Scientist: The target is a DinB family protein from Cohnella, and the starting design is an 88-residue minibinder.

Target sequence: MTDVISLRQQFEGWADYVRSLDSLPESDQLKAVAEGKWAVRDVIAHMWKWDIFFWEHAVRPLIEGTPLTYHSLDFNAFNENAKNECRPLFWSYLIEQTANTRDQIANAVRQFPESEYERTERDADGNPFSMKAYLEDFIHHDAHHRLQIESVLSGK

Starting design: DDDDDDDDDDRRRRRRREDSRFAFRLLRRLLRVARRARDDGNDAARLEARFLSRALRGVLRRGALSIPMKIYIWDVLDDIEDDDDDDD

The predicted pose of the binder on its target:
Amino acid sequence: MTDVISLRQQFEGWADYVRSLDSLPESDQLKAVAEGKWAVRDVIAHMWKWDIFFWEHAVRPLIEGTPLTYHSLDFNAFNENAKNECRPLFWSYLIEQTANTRDQIANAVRQFPESEYERTERDADGNPFSMKAYLEDFIHHDAHHRLQIESVLSGK
Amino acid sequence: DDDDDDDDDDRRRRRRREDSRFAFRLLRRLLRVARRARDDGNDAARLEARFLSRALRGVLRRGALSIPMKIYIWDVLDDIEDDDDDDD
Repeated sequence: MTDVISLRQQFEGWADYVRSLDSLPESDQLKAVAEGKWAVRDVIAHMWKWDIFFWEHAVRPLIEGTPLTYHSLDFNAFNENAKNECRPLFWSYLIEQTANTRDQIANAVRQFPESEYERTERDADGNPFSMKAYLEDFIHHDAHHRLQIESVLSGK
Repeated sequence: DDDDDDDDDDRRRRRRREDSRFAFRLLRRLLRVARRARDDGNDAARLEARFLSRALRGVLRRGALSIPMKIYIWDVLDDIEDDDDDDD
């Protein structure tokens, strides 16, 4: 199995994980992952909004052969907006949108030629981007938040 | 002259990989040290976690890292740091 196939499988796994959370009681949905930190639902919203951002500004352009349109962001402001926009949403809707967005990206990534996964493009600020790096970085990011959520749900 | 462009791209790609490997090593160390500081109340571990956190913020500012990797580092730092530690 190539590194690319394994990366795609791990990337896809986030959607299945998110769907497994649909049945959480409201108290767990709202439980802070640590004192003074985000609730579980805020973590889900955070992941959903970043998936949308990278799809629109990097991944789809890379697949279509058009210029990358992302730029440097204020990460704190982006994350606060994600949480605020998603807090009024029903849990099952948030779960469904988060998981479906990841599946949609994963489907597009599967169609991208494996020989092109290491091809590196530059955004307007000169930051590098490739399909392989995107998958690697998001797998680590997914794993971080998955461990964070599982720790609080187990009572750690 | 066109060959020079290829050399620059290879150099930048190698630098990005080196910065990413360095950042991952610091992150893994930070996560281990922060867990010890939390679980054991270890003052030396708390001090090391603060040092590693500052080093990672330096990598965020100066490193040739992808934006998804910067998001990951940012999230880990935000999770570990107390509000009182924001005086950088």

How does this design sit on the target?

Colleague: The prediction cannot place it reliably. All structures here are computed, and each effect comes from comparing predicted interfaces, with nothing measured. Every candidate is judged against the template, meaning the best design so far.

Scientist: What does Tyr72→Lys do, in the binder's third helix?

Colleague: The tyrosine has no assignable partners, and replacing it reduces predicted binding. The lysine version cannot be placed either, so contacts offer no explanation.

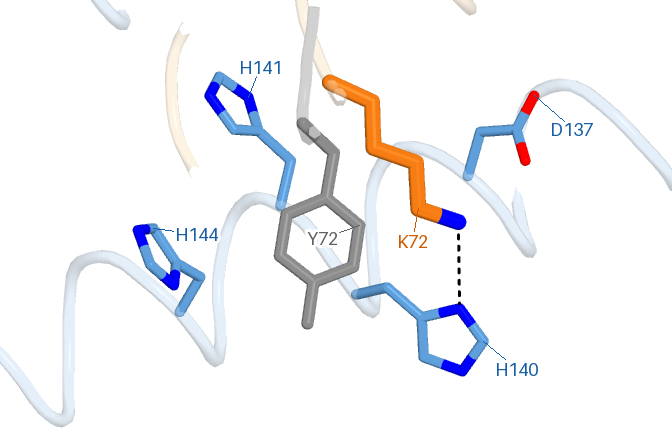
Binder Tyr72→Lys, with the old side chain gray, the new one orange, and target Asp137, His140, His141 and His144 blue. Each close-up shows one of several predicted models, with close polar atoms joined by dashes; the discussion ignores those that don't recur across predictions.

Scientist: How about Ser66→Gln in the binder's loop, together with Pro68→Asp in helix 3?

Colleague: That candidate comes out behind in the prediction. Its position on the target stays uncertain, and the loss cannot be pinned on either replacement alone.

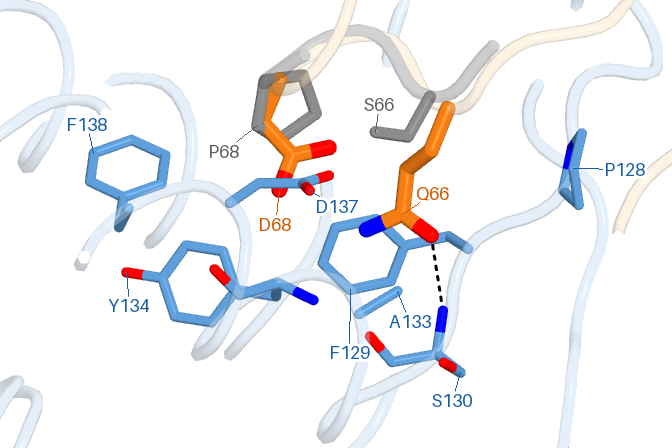
Binder Ser66→Gln and Pro68→Asp, with target residues including Phe129, Tyr134, Asp137 and Phe138.

Scientist: And Asp75→Asn, also in helix 3?

Colleague: It is expected to reduce affinity. Asparagine keeps the size but drops the negative charge, so the charge may matter, though there are no dependable contacts to confirm it.

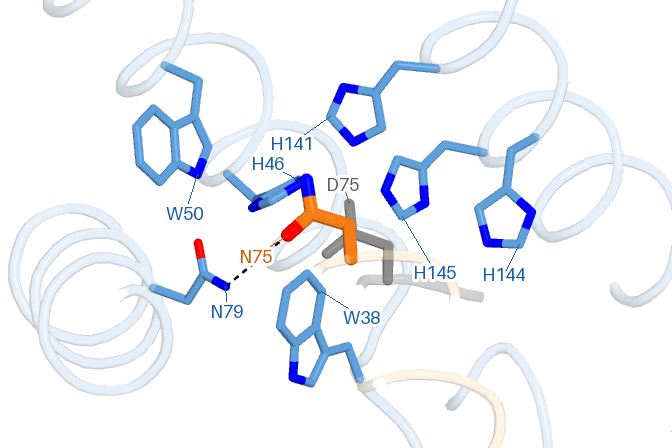
Binder Asp75→Asn, with target residues including His46, His141, His144 and His145.

Scientist: What happens with Ile71→Leu in that helix?

Colleague: This gives a poorer predicted binder. Only the branching of the side chain changes, and without a settled arrangement the cause is unclear.

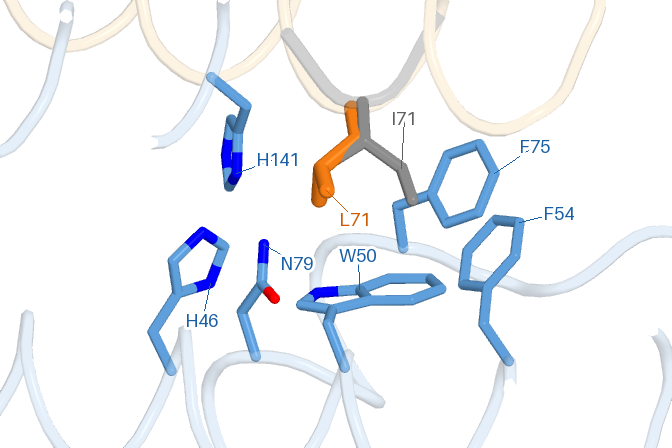
Binder Ile71→Leu, with target residues including Trp50, Phe54, Phe75 and His141.

Scientist: And Asp78→Ala, farther along it?

Colleague: Predicted binding is essentially unchanged, and the placement is still unresolved. The starting design remains the template.

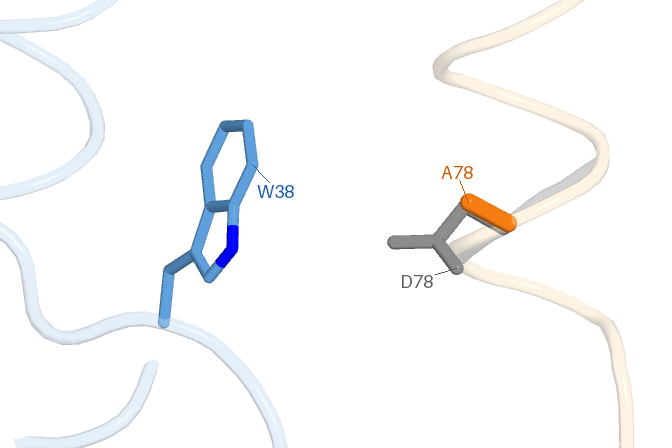
Binder Asp78→Ala, shown with target Trp38.

Scientist: What about Phe24→Tyr in helix 1 with Ile67→Leu in helix 3?

Colleague: Neither old residue has defined contacts. With the pair, predicted binding is improved, and this becomes the template. The binder now has a clear placement. Its Tyr24 hydrogen-bonds to target Asp137 and His140 and rests against that histidine, while its Leu67 nestles among target Phe53, Phe54, Tyr70, Leu73 and Phe75. The added hydroxyl allows bonds that phenylalanine cannot make, and leucine may fit the hydrophobic patch better, but their contributions cannot be separated.

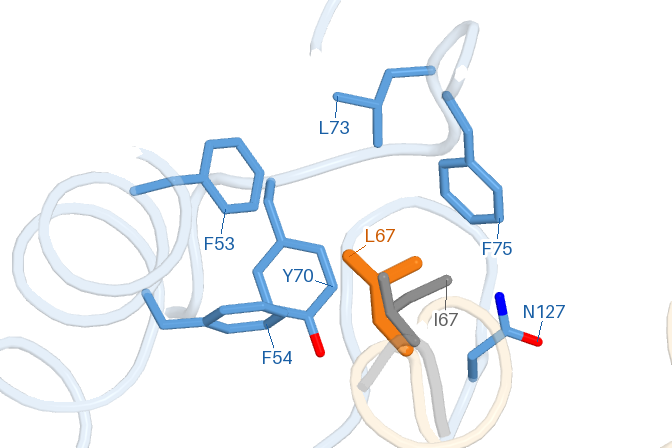
Binder Ile67→Leu, with target residues including Phe53, Phe54, Tyr70, Leu73 and Phe75.

Scientist: On that template, how does Lys70→Asn in helix 3 fare?

Colleague: The lysine lies against target Phe75 and hydrogen-bonds to target Asn127. Predicted binding is greatly reduced by the replacement, and the binder loses its defined position. Asparagine is probably too short to supply lysine's stretch of hydrocarbon along the ring.

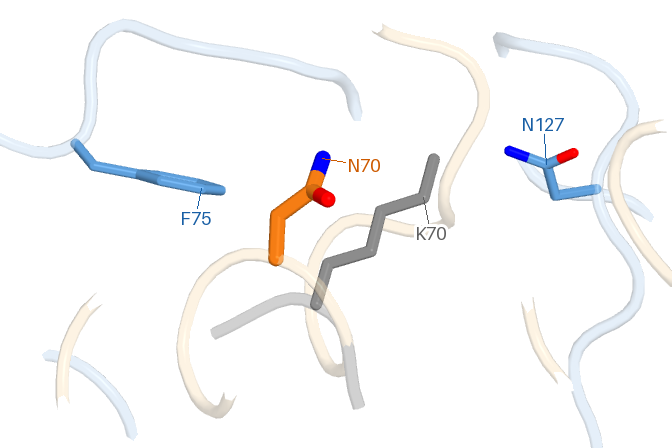
Binder Lys70→Asn, shown with target Phe75 and Asn127.

Scientist: What about Trp74→His, a helical turn away?

Colleague: The tryptophan contacts target Phe75 and Asn76, with a hydrogen bond to the latter. The candidate comes out ahead in the prediction and becomes the template. Histidine keeps the Phe75 contact and the hydrogen bond, so a smaller ring seems sufficient. Elsewhere, binder Pro68 loses contact with target Phe129 and Tyr134, and binder Met69 with target Asp137. These changes do not readily explain the gain.

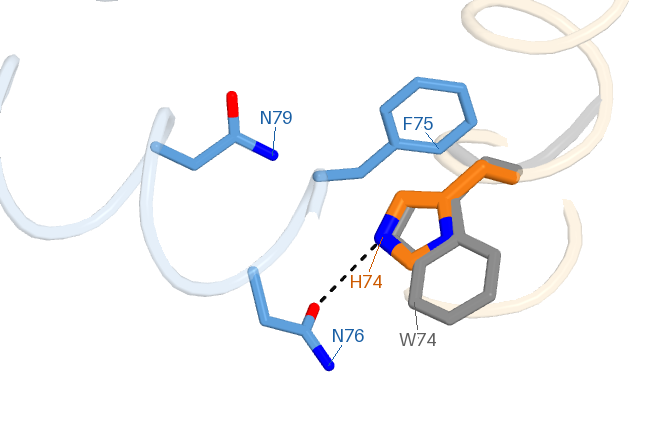
Binder Trp74→His, shown with target Phe75, Asn76 and Asn79.

Scientist: Suppose helix 3 takes Pro68→Arg and Ile71→Phe together?

Colleague: The proline sits against target Phe54, Asp137 and Phe138, and the isoleucine against target Trp50, Phe54 and Phe75. The result is a far poorer predicted binder, with no reliable placement. Both new side chains are larger and may crowd this aromatic surface, though either could be responsible.

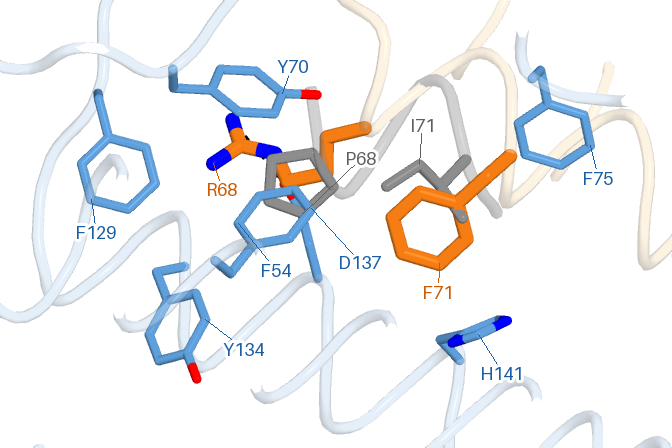
Binder Pro68→Arg and Ile71→Phe, with target residues including Phe54, Phe75, Phe129 and Asp137.

Scientist: And Lys70→Phe?

Colleague: In the template, the lysine still meets target Phe75 and bonds to target Asn127. This replacement is expected to reduce affinity sharply, and the binder's position becomes uncertain. Hydrophobicity alone is apparently not enough here, and a rigid ring may not fit where a slender, flexible, charged chain does.

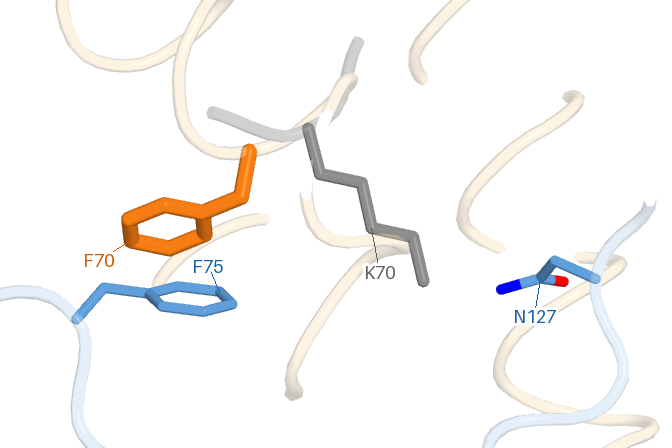
Binder Lys70→Phe, shown with target Phe75 and Asn127.

Scientist: What does Leu67→Phe do?

Colleague: The leucine occupies the patch formed by target Phe53, Phe54, Tyr70, Leu73 and Phe75. Predicted binding is reduced, so leucine stays. Phenylalanine reaches target Trp50 but gives up Leu73, and binder Arg12 is no longer near the like charge of target Arg122. Since that separation should if anything help, a poorer fit of the ring is the likelier cause.

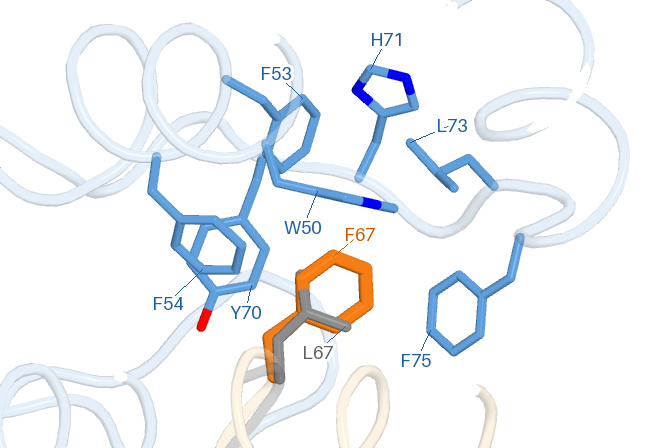
Binder Leu67→Phe, with target residues including Trp50, Phe53, Phe54, Tyr70 and Leu73.

Scientist: How does Ile71→Leu fare on the current template?

Colleague: Here the isoleucine touches target Trp50, Phe54 and Phe75. The candidate is a better predicted binder and becomes the template. Leucine keeps Trp50 and Phe75 and trades Phe54 for target His141. Binder Pro68 regains target Phe129, and binder Met69 contacts target Asp137 and bonds to it through the backbone, while binder Asp79 loses a hydrogen bond to target His144. The same replacement comes out behind in the starting design, so its value seems to depend on the surrounding residues and how they seat the helix.

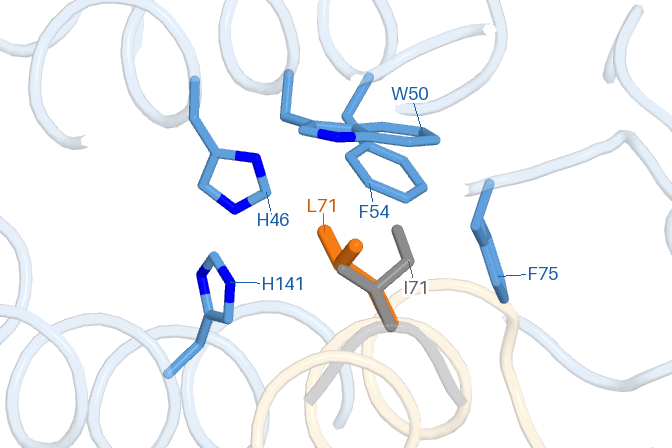
Binder Ile71→Leu, shown with target His46, Trp50, Phe54, Phe75 and His141.

Scientist: What about Asp79→Ala in helix 3?

Colleague: The aspartate rests against target His144. Predicted binding is about the same, and the template keeps aspartate. Alanine only grazes target Lys37, His144 and Gln148. Binder Arg16 gains a hydrogen bond to the backbone of target Gly126, while binder Met69 loses its bond to target Asp137, so small effects may cancel.

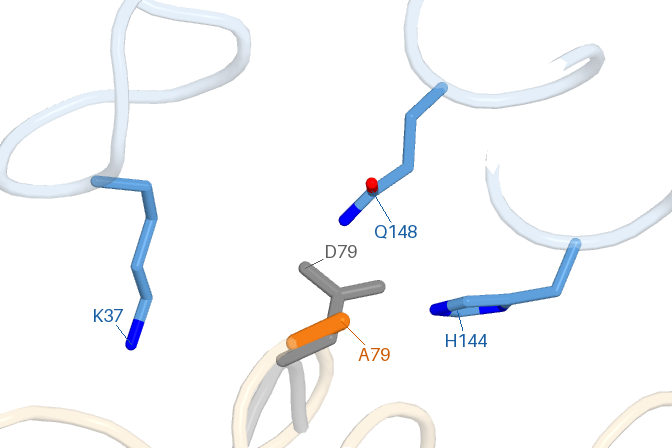
Binder Asp79→Ala, shown with target Lys37, His144 and Gln148.

Scientist: And Pro68→Ala?

Colleague: The proline now contacts target Phe54, Phe129, Asp137 and Phe138. The candidate comes out level in the prediction and is not carried forward. Alanine retains all those partners except Phe129, suggesting that a small nonpolar side chain is enough.

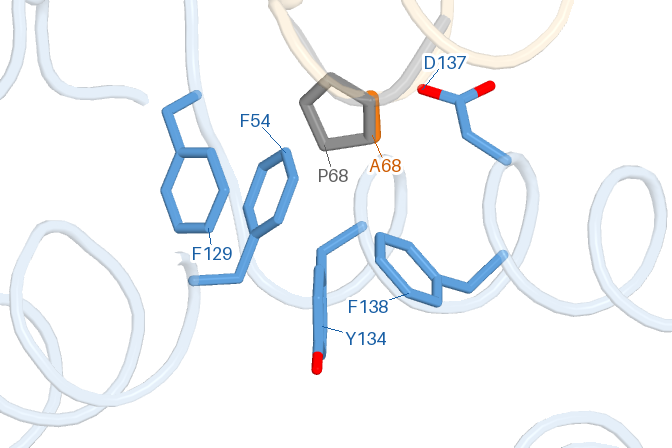
Binder Pro68→Ala, shown with target Phe54, Phe129, Tyr134, Asp137 and Phe138.

Scientist: What happens with Leu65→His in the binder's loop?

Colleague: The leucine only brushes target Asn127 and Pro128. Predicted binding is effectively unchanged, so the template stands. Histidine makes the same glancing contacts, probably too slight for the chemistry to matter much.

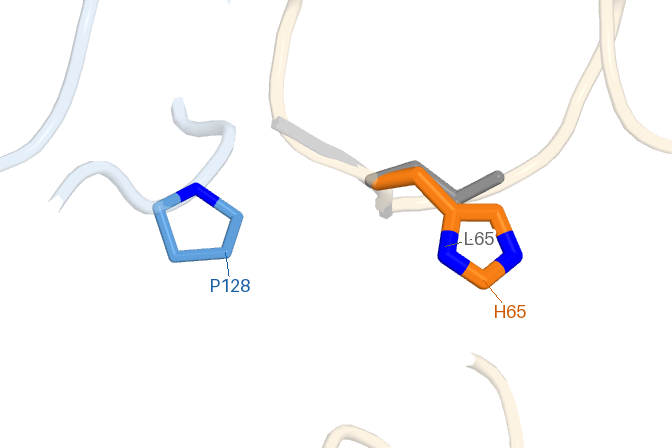
Binder Leu65→His, shown with target Pro128.

Scientist: How about Arg16→Glu in helix 1 with Met69→Leu in helix 3?

Colleague: The arginine touches target Thr120 and Pro128, close to the like charge of target Arg122. The methionine contacts target Asp137 and bonds to it through the backbone. The pair is expected to enhance affinity and enters the template. Binder Glu16 forms a salt bridge with Arg122 and keeps Pro128, while binder Leu69 loses the bond and hardly reaches Asp137. Binder Arg12 also comes to lie against Arg122. Turning repulsion into attraction is a plausible reason, but neither replacement is seen alone.

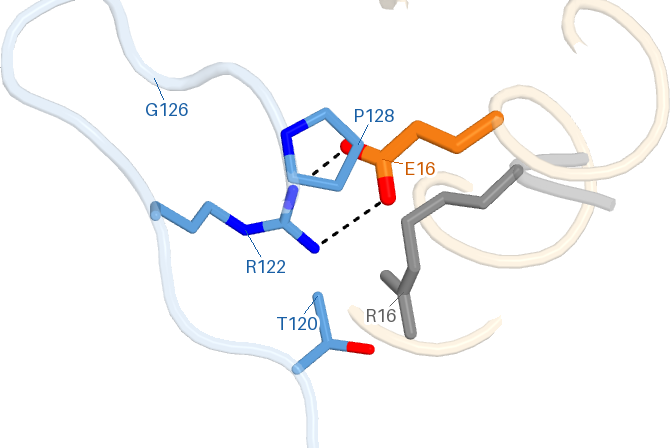
Binder Arg16→Glu, shown with target Thr120, Arg122, Gly126 and Pro128.

Scientist: And Lys70→Pro?

Colleague: The lysine's contact in this template is target Phe75. The candidate falls far behind in the prediction and cannot be placed with confidence. Proline may distort the helix, but given the losses with asparagine and phenylalanine, the shared cause is probably removal of lysine's long, charged chain.

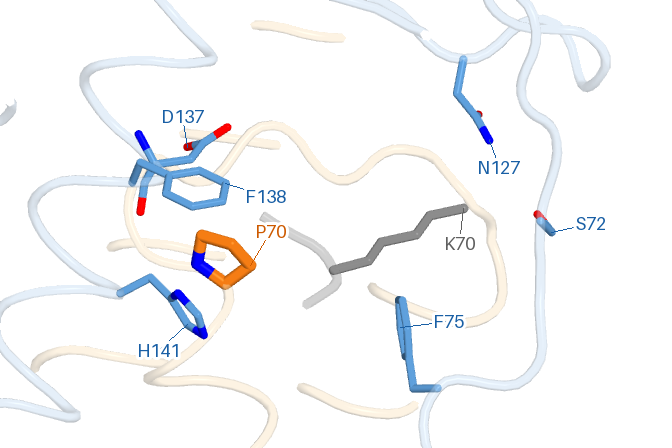
Binder Lys70→Pro laid onto the earlier design's pose, with target residues including Ser72, Phe75 and Asn127.

Scientist: Which design is best overall?

Colleague: The one carrying Arg16→Glu, Phe24→Tyr, Ile67→Leu, Met69→Leu, Ile71→Leu and Trp74→His. It is a far better predicted binder than the start, with a confidently modelled interface.

Final design: DDDDDDDDDDRRRRREREDSRFAYRLLRRLLRVARRARDDGNDAARLEARFLSRALRGVLRRGALSLPLKLYIHDVLDDIEDDDDDDD

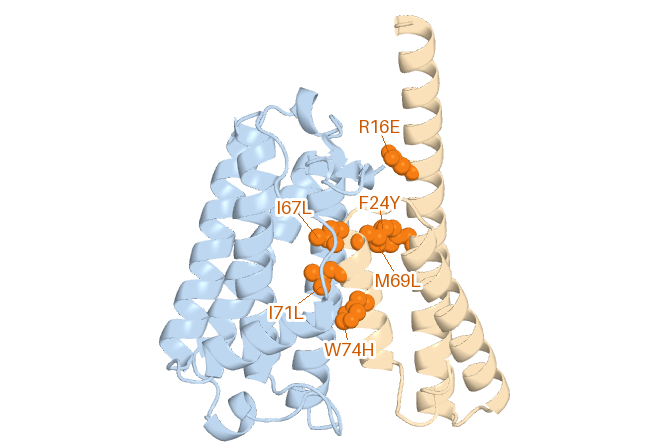
The whole final complex, with the target pale blue, the binder pale orange, and side chains that differ from the start as orange spheres.

Scientist: So what does this target want from a binder?

Colleague: The predictions favor a third helix that lays moderately sized aliphatic side chains on the target's aromatic surface around Trp50, Phe53, Phe54 and Phe75. That means leucine at binder position 67, leucine at 71 in the later sequence context, and a small residue, proline or alanine, at 68. They strongly favor keeping binder Lys70 against target Phe75, and prefer histidine to tryptophan at binder 74, bonding to target Asn76.

Around that core, they favor polar partners. Binder Asp75 hydrogen-bonds to target His46, His141 and His145, and binder Tyr72 lies against target His140, His141 and His144. Binder Tyr24 and Ser66 bond to target Asp137, and binder Glu16 pairs with target Arg122, though the evidence for these three comes from paired replacements.

Binder positions 65 and 79 tolerate the replacements tried, as does 78 in the starting design. The predictions disfavor asparagine, phenylalanine or proline at binder 70, phenylalanine at 67, and arginine at 68 combined with phenylalanine at 71. In the starting design, they also disfavor lysine at 72, asparagine at 75, and glutamine at 66 combined with aspartate at 68.